Refining a nanobody against ribosomal protein bS16

The target is bacterial small ribosomal subunit protein bS16: MIAIRLSRFGRKNAPFYRIIAVDSTKRQGGTFLEILGTWNPIKKELKIKNEELKIWVGKGAQISAAVKKLLKK

The starting binder is a nanobody of 120 residues: ELQLVESGGGLVQAGGSLTVSCAASGRTSSIYAMGWSRQAPGKERELVAGINEYGSTRYADTVKGRFTISRDNAKNTLYLQMNSLKPEDTAMYYCAALTRLSKDVDEEYWGQGTQVTVSG

The site lies mainly on the target's strands and adjoining loops, including Arg5 to Gly10, Tyr17, Arg18 and Gln28 to Ile35. Residues are numbered sequentially along each chain, not by an antibody scheme. All structures and outcomes here are computed, with no experiment behind them. Each step makes one or two swaps in the best design so far, called the reference.

We begin with serine in place of Ala33 in CDR1. The starting binder has no reliable pose, so the alanine's contacts are unknown. The variant is predicted to bind more tightly and becomes the reference. Its new hydroxyl hydrogen-bonds to the backbone of target Gly30, which may help anchor the loop.

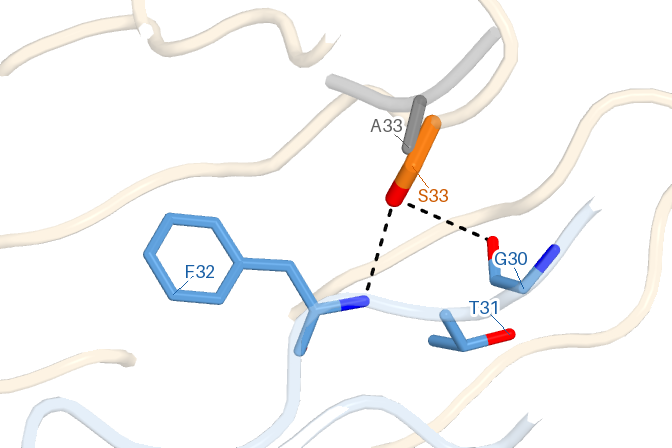
Serine (orange) in place of Ala33 (gray), with target Gly30, Thr31 and Phe32 in blue. Only one of the repeated predictions is pictured each time, with dashes for its possible hydrogen bonds; the text follows the consensus of the predictions, so the two can differ.

Next comes leucine in place of Asn52, a CDR2 residue that grazes target Gly30 and Thr31. Predicted binding gets worse, so asparagine stays. No dependable pose emerges, perhaps because this spot prefers a small polar group.

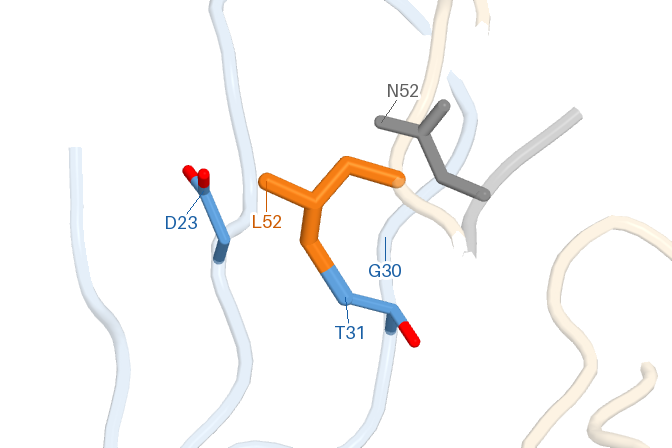
Leucine in place of Asn52, with target Asp23, Gly30 and Thr31.

In CDR3, we try leucine in place of Val105, which rests against target Leu6. The result is a computed gain in affinity, and the swap is kept. Leucine reaches target Ser7 and Tyr17 as well as Leu6, so the longer nonpolar side chain probably fills the space better.

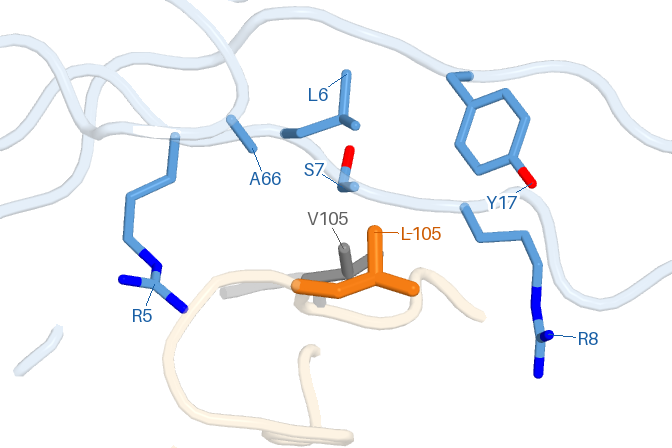
Leucine in place of Val105, with target Leu6, Ser7 and Tyr17.

Consider glutamine in place of Glu107, which lies against target Arg8 and forms a salt bridge with it. This binder likely ranks alongside the reference, which is retained. Glutamine hydrogen-bonds to that arginine's side chain and backbone, plausibly making up for the lost charge pair.

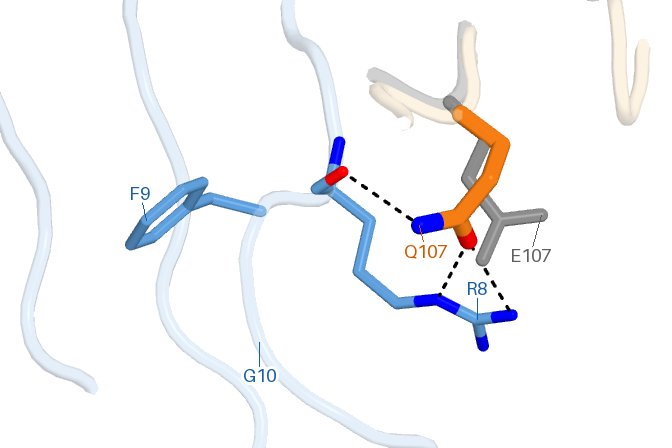
Glutamine in place of Glu107, with target Arg8, Phe9 and Gly10.

The next step puts phenylalanine in place of Glu108. On the target, the glutamate hydrogen-bonds to Ser7, pairs backbones with Arg8, forms a salt bridge with Arg18 and touches Phe9 and Phe32. The modelled complex holds far less tightly, and the swap is dropped. No clear pose remains, as might follow from putting a bulky, uncharged ring among polar partners.

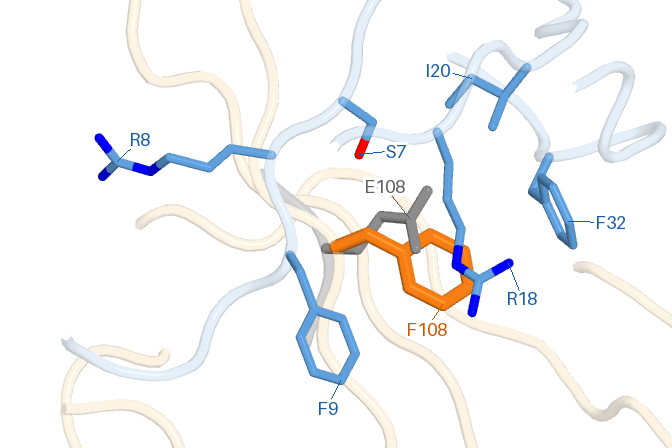
Phenylalanine in place of Glu108, with target Ser7, Phe9, Arg18 and Phe32.

Two swaps now come together: tyrosine in place of Lys103, whose backbone hydrogen-bonds to target Arg5, and aspartate in place of Glu108, whose contacts we have just seen. Predicted binding gets better, and both are carried forward. Tyrosine keeps the backbone bond. Aspartate keeps the bonds to target Ser7, Arg8 and Arg18 and adds a backbone bond with target Gly10. Binder Ala96 now meets target Phe32, and binder Trp110 meets target Phe9 and Ile35. The shorter acid may let the surfaces draw closer, but this step alone cannot divide the credit.

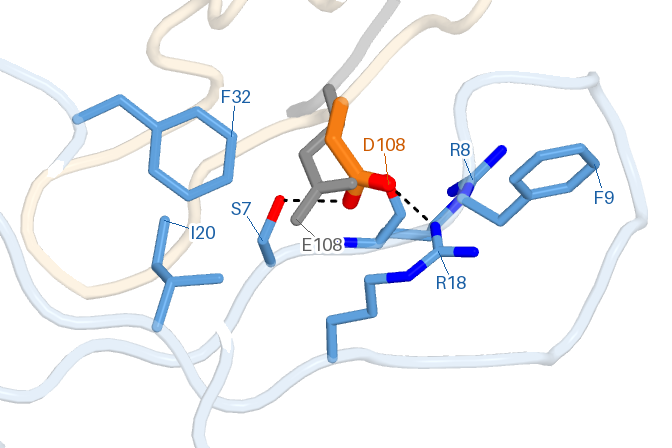
Aspartate in place of Glu108, with target Ser7, Arg8 and Arg18.

Another pair puts asparagine in place of Tyr32 and glutamine in place of Asp106. The tyrosine covers target Gly29 and Gly30, while the aspartate forms a salt bridge with target Arg5 and pairs backbones with target Leu6 and Arg8. The outcome is a large predicted loss in affinity, and neither is kept. The binder has no reliable placement, which could reflect the missing ring, the missing charge or both.

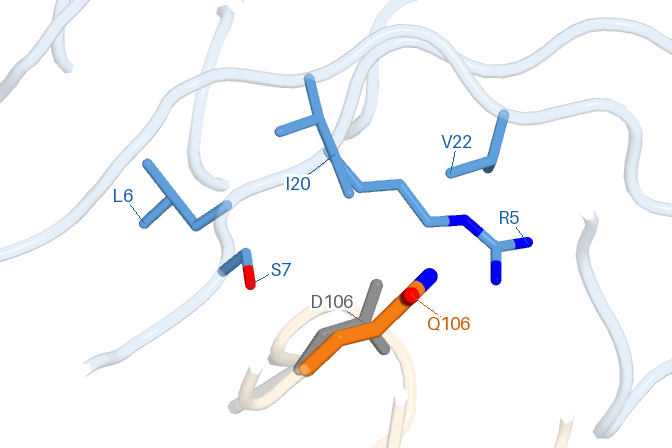
Glutamine in place of Asp106, with target Arg5, Leu6 and Ser7.

Now take histidine in place of both Tyr32, over the same glycines, and Ser33, which hydrogen-bonds to the backbone of target Gly30 and Phe32. This binder likely ranks far below the reference and is set aside. Its pose is uncertain. A ring may crowd the serine's space, though the two swaps cannot be separated.

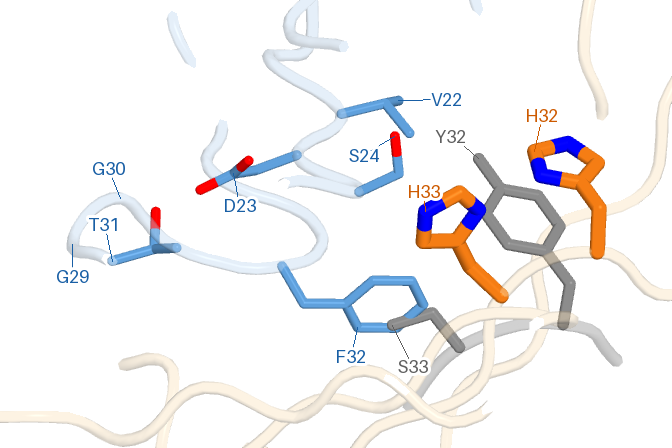
Histidines in place of Tyr32 and Ser33, with target Gly29, Gly30, Thr31 and Phe32.

We next put glutamate back in place of Asp108, which bonds to target Ser7, Arg8, Gly10 and Arg18. The variant is expected to bind less tightly, so aspartate stays. The salt bridge survives, but the Gly10 bond goes, as does the packing of binder Ala96 on target Phe32 and binder Trp110 on target Phe9. Since the charge is unchanged, length appears to matter.

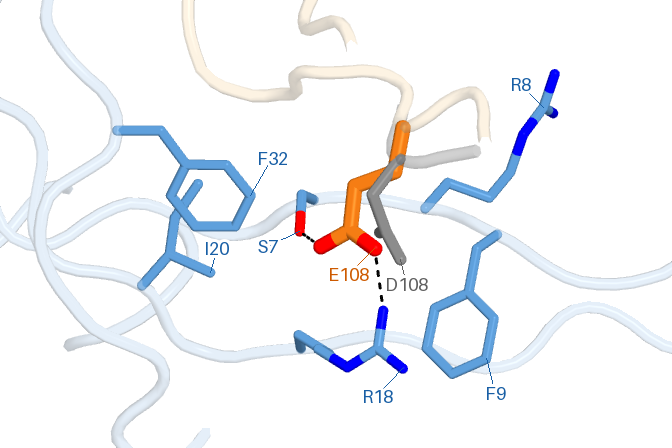
Glutamate in place of Asp108, with target Ser7, Phe9 and Arg18.

In CDR2 comes arginine in place of Tyr54, which only brushes target Gln28. Computed binding improves, giving a new reference. The arginine has no lasting target contact, so its own contacts do not explain the gain. The effect may be indirect: binder Ser33, Arg45 and Leu47 gain contacts with target Thr31, Lys49 and Glu34 respectively, while binder Glu44 loses its salt bridge to that lysine.

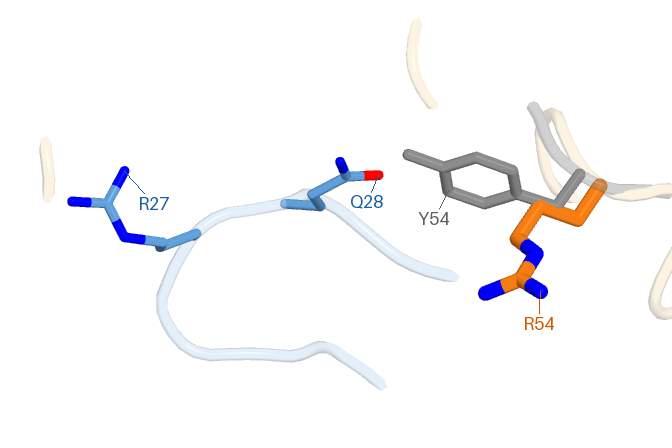
Arginine in place of Tyr54, with target Arg27 and Gln28.

This step restores lysine in place of Tyr103, whose backbone bonds to target Arg5. The prediction is essentially no change in affinity, and tyrosine remains. Lysine makes the same bond, suggesting that the main chain does the work here.

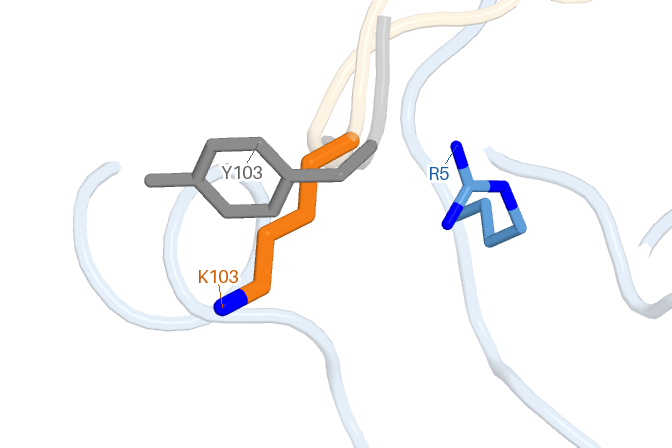
Lysine in place of Tyr103, with target Arg5.

Try asparagine in place of Asp108, the partner of target Ser7, Arg8, Gly10 and Arg18. The binder likely ranks far below the reference, which stands. No trustworthy pose is found. Asparagine is about the same size but neutral, so the negative charge facing Arg18 seems important.

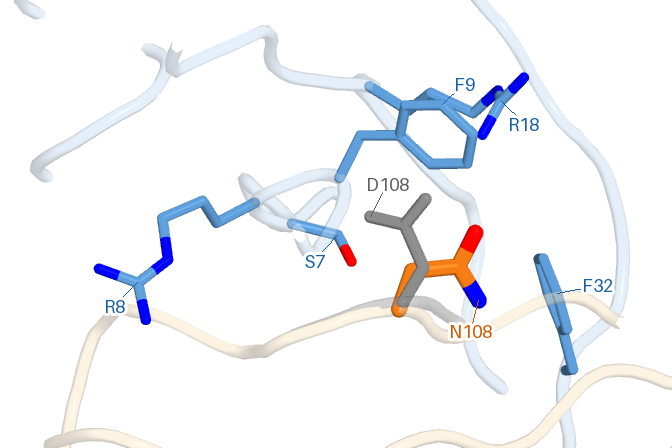
Asparagine in place of Asp108, with target Ser7, Arg8 and Arg18.

Next is glutamate in place of Leu105, which nestles against target Leu6, Ser7 and Tyr17. The complex is predicted to hold less tightly, and leucine stays. Glutamate only skims the patch, probably because a charged group is costly to bury there.

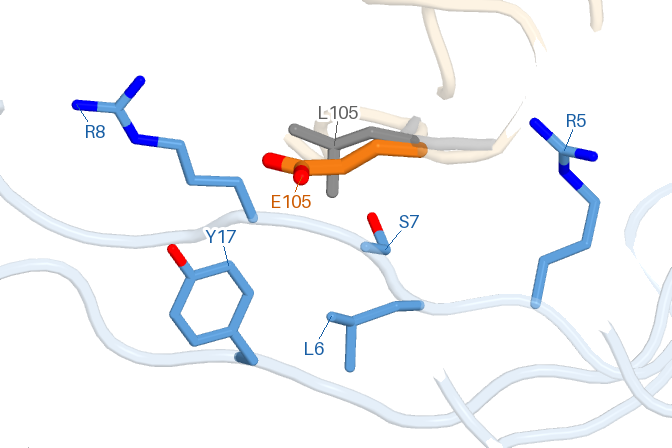
Glutamate in place of Leu105, with target Leu6, Ser7 and Tyr17.

We turn to tyrosine in place of Asn52, which by now touches and hydrogen-bonds to target Thr31. Modelled binding gets much worse, and the swap is discarded. Tyrosine lies against target Gly30 and Thr31 but bonds to the backbone of target Asp23 instead, and binder Ser33 loses its bond to target Phe32. Despite new contacts elsewhere, the larger side chain seems to disturb a close polar fit, as leucine may have done.

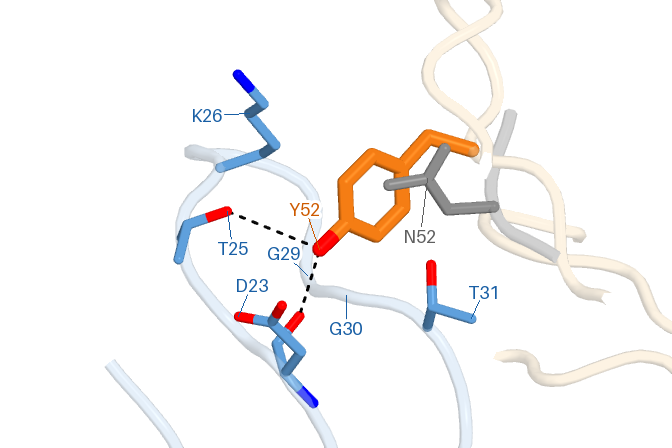
Tyrosine in place of Asn52, with target Asp23, Gly30 and Thr31.

Then comes glutamine in place of Asp104, in light contact with target Arg5, Leu6 and Ala66. Computed affinity shows no real change, so the reference holds. Glutamine hydrogen-bonds to the Ala66 backbone, but such a bond may do little more than replace one to water.

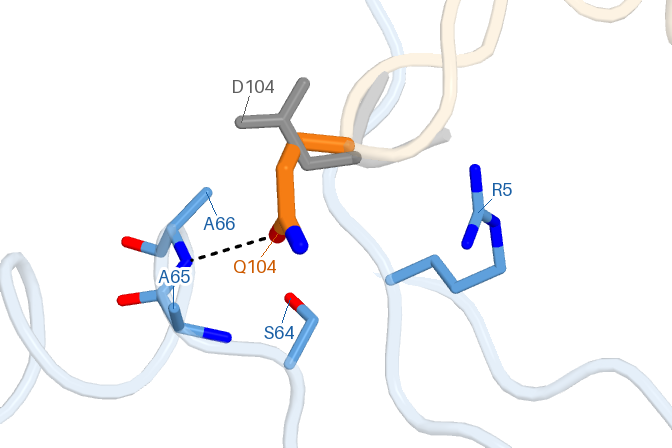
Glutamine in place of Asp104, with target Arg5 and Ala66.

Glutamate in place of Asp108 returns, now in a binder carrying Arg54, where the aspartate still bonds to target Ser7, Arg8, Gly10 and Arg18. The variant likely ranks below the reference and is not kept. Again the salt bridge persists and the Gly10 bond disappears, supporting a preference for the shorter acid.

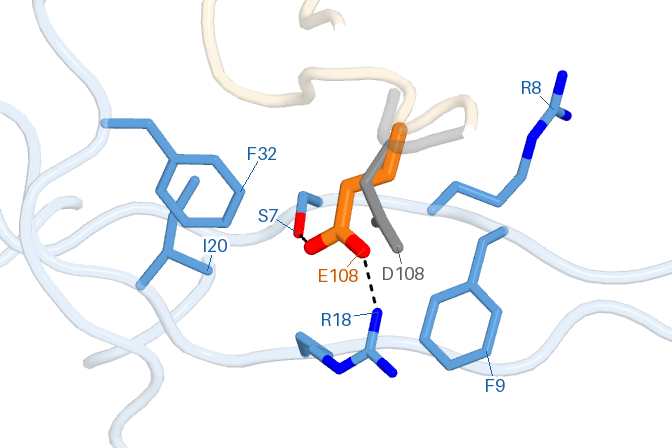
Glutamate in place of Asp108, with target Ser7, Arg8, Phe9 and Arg18.

On either side of that position, we put threonine in place of Glu107, which leans on target Arg8 and Gly10, and histidine in place of Tyr109, which also meets that glycine. The variant is predicted to bind less tightly, and both swaps are dropped. Threonine makes only glancing contact and histidine none that lasts, so lost packing at either position could be responsible.

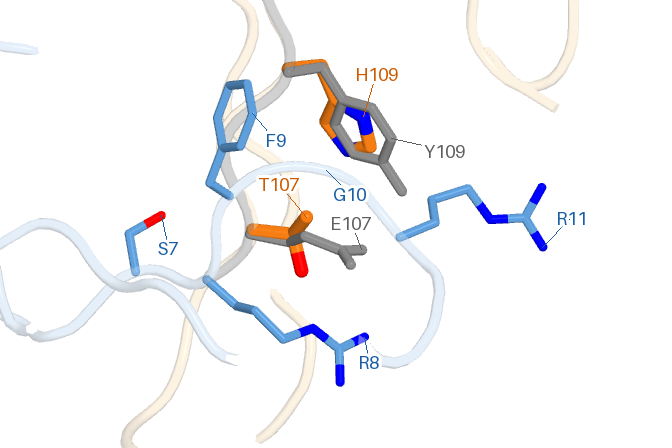
Threonine in place of Glu107 and histidine in place of Tyr109, with target Arg8 and Gly10.

Now take serine in place of Glu53, which grazes target Gln28, with aspartate in place of Arg100. That arginine hydrogen-bonds to the Gln28 backbone and lies against target Arg5 despite their like charges. Predicted binding gets far worse, and the reference stays. No credible pose remains. The arginine's contacts may outweigh any repulsion, although the serine could also contribute.

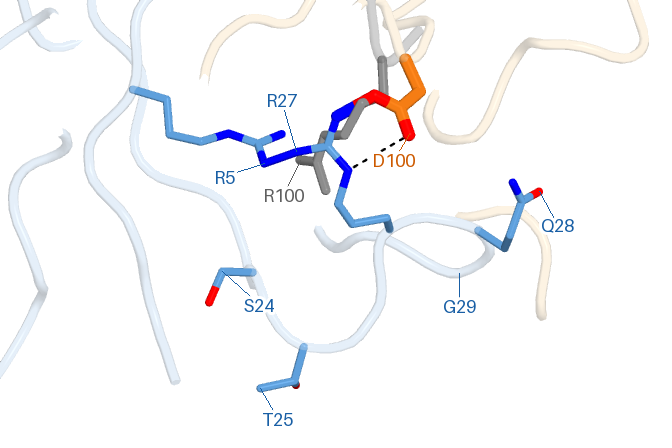
Aspartate in place of Arg100, with target Arg5 and Gln28.

The best design carries Ser33, Arg54, Tyr103, Leu105 and Asp108. It is predicted to bind far better than the start, with moderate confidence in its interface.

Its sequence is: ELQLVESGGGLVQAGGSLTVSCAASGRTSSIYSMGWSRQAPGKERELVAGINERGSTRYADTVKGRFTISRDNAKNTLYLQMNSLKPEDTAMYYCAALTRLSYDLDEDYWGQGTQVTVSG

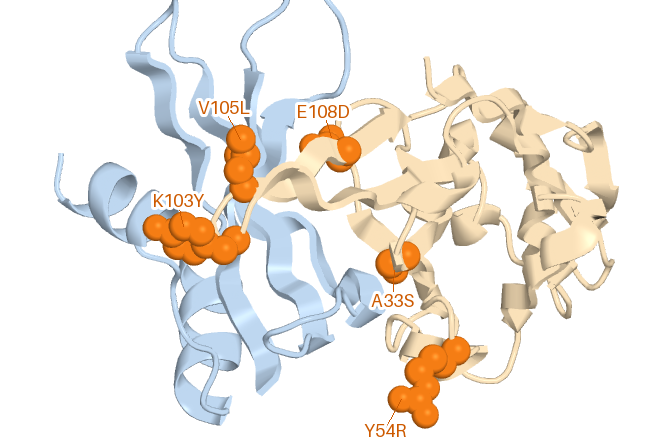
The whole final complex, with the target pale blue, the binder pale orange and side chains that differ from the start as orange spheres.

The predictions favor a CDR3 that pairs its backbone with the target from Leu6 to Gly10 and offers acids to the nearby arginines. Binder position 108 is the clearest case: aspartate does best facing target Arg18, glutamate less well, and asparagine and phenylalanine far worse. Position 105 favors nonpolar leucine over smaller valine or charged glutamate. Binder Ala96, Leu98 and framework Leu47 and Trp110 supply nonpolar packing around target Phe32.

Against target Gly30 to Phe32, the predictions favor small polar side chains, namely binder Ser33 and Asn52, and disfavor leucine or tyrosine at 52. Binder Tyr32, Arg100, Asp106 and Tyr109 look worth keeping, though each is changed only in a pair, and Arg54 helps for unclear reasons. Positions 103 and 104 tolerate the swaps tried, and 107 accepts glutamine. The things to avoid are bulk at the close polar contacts, an acid at 105 and loss of the charge at 108.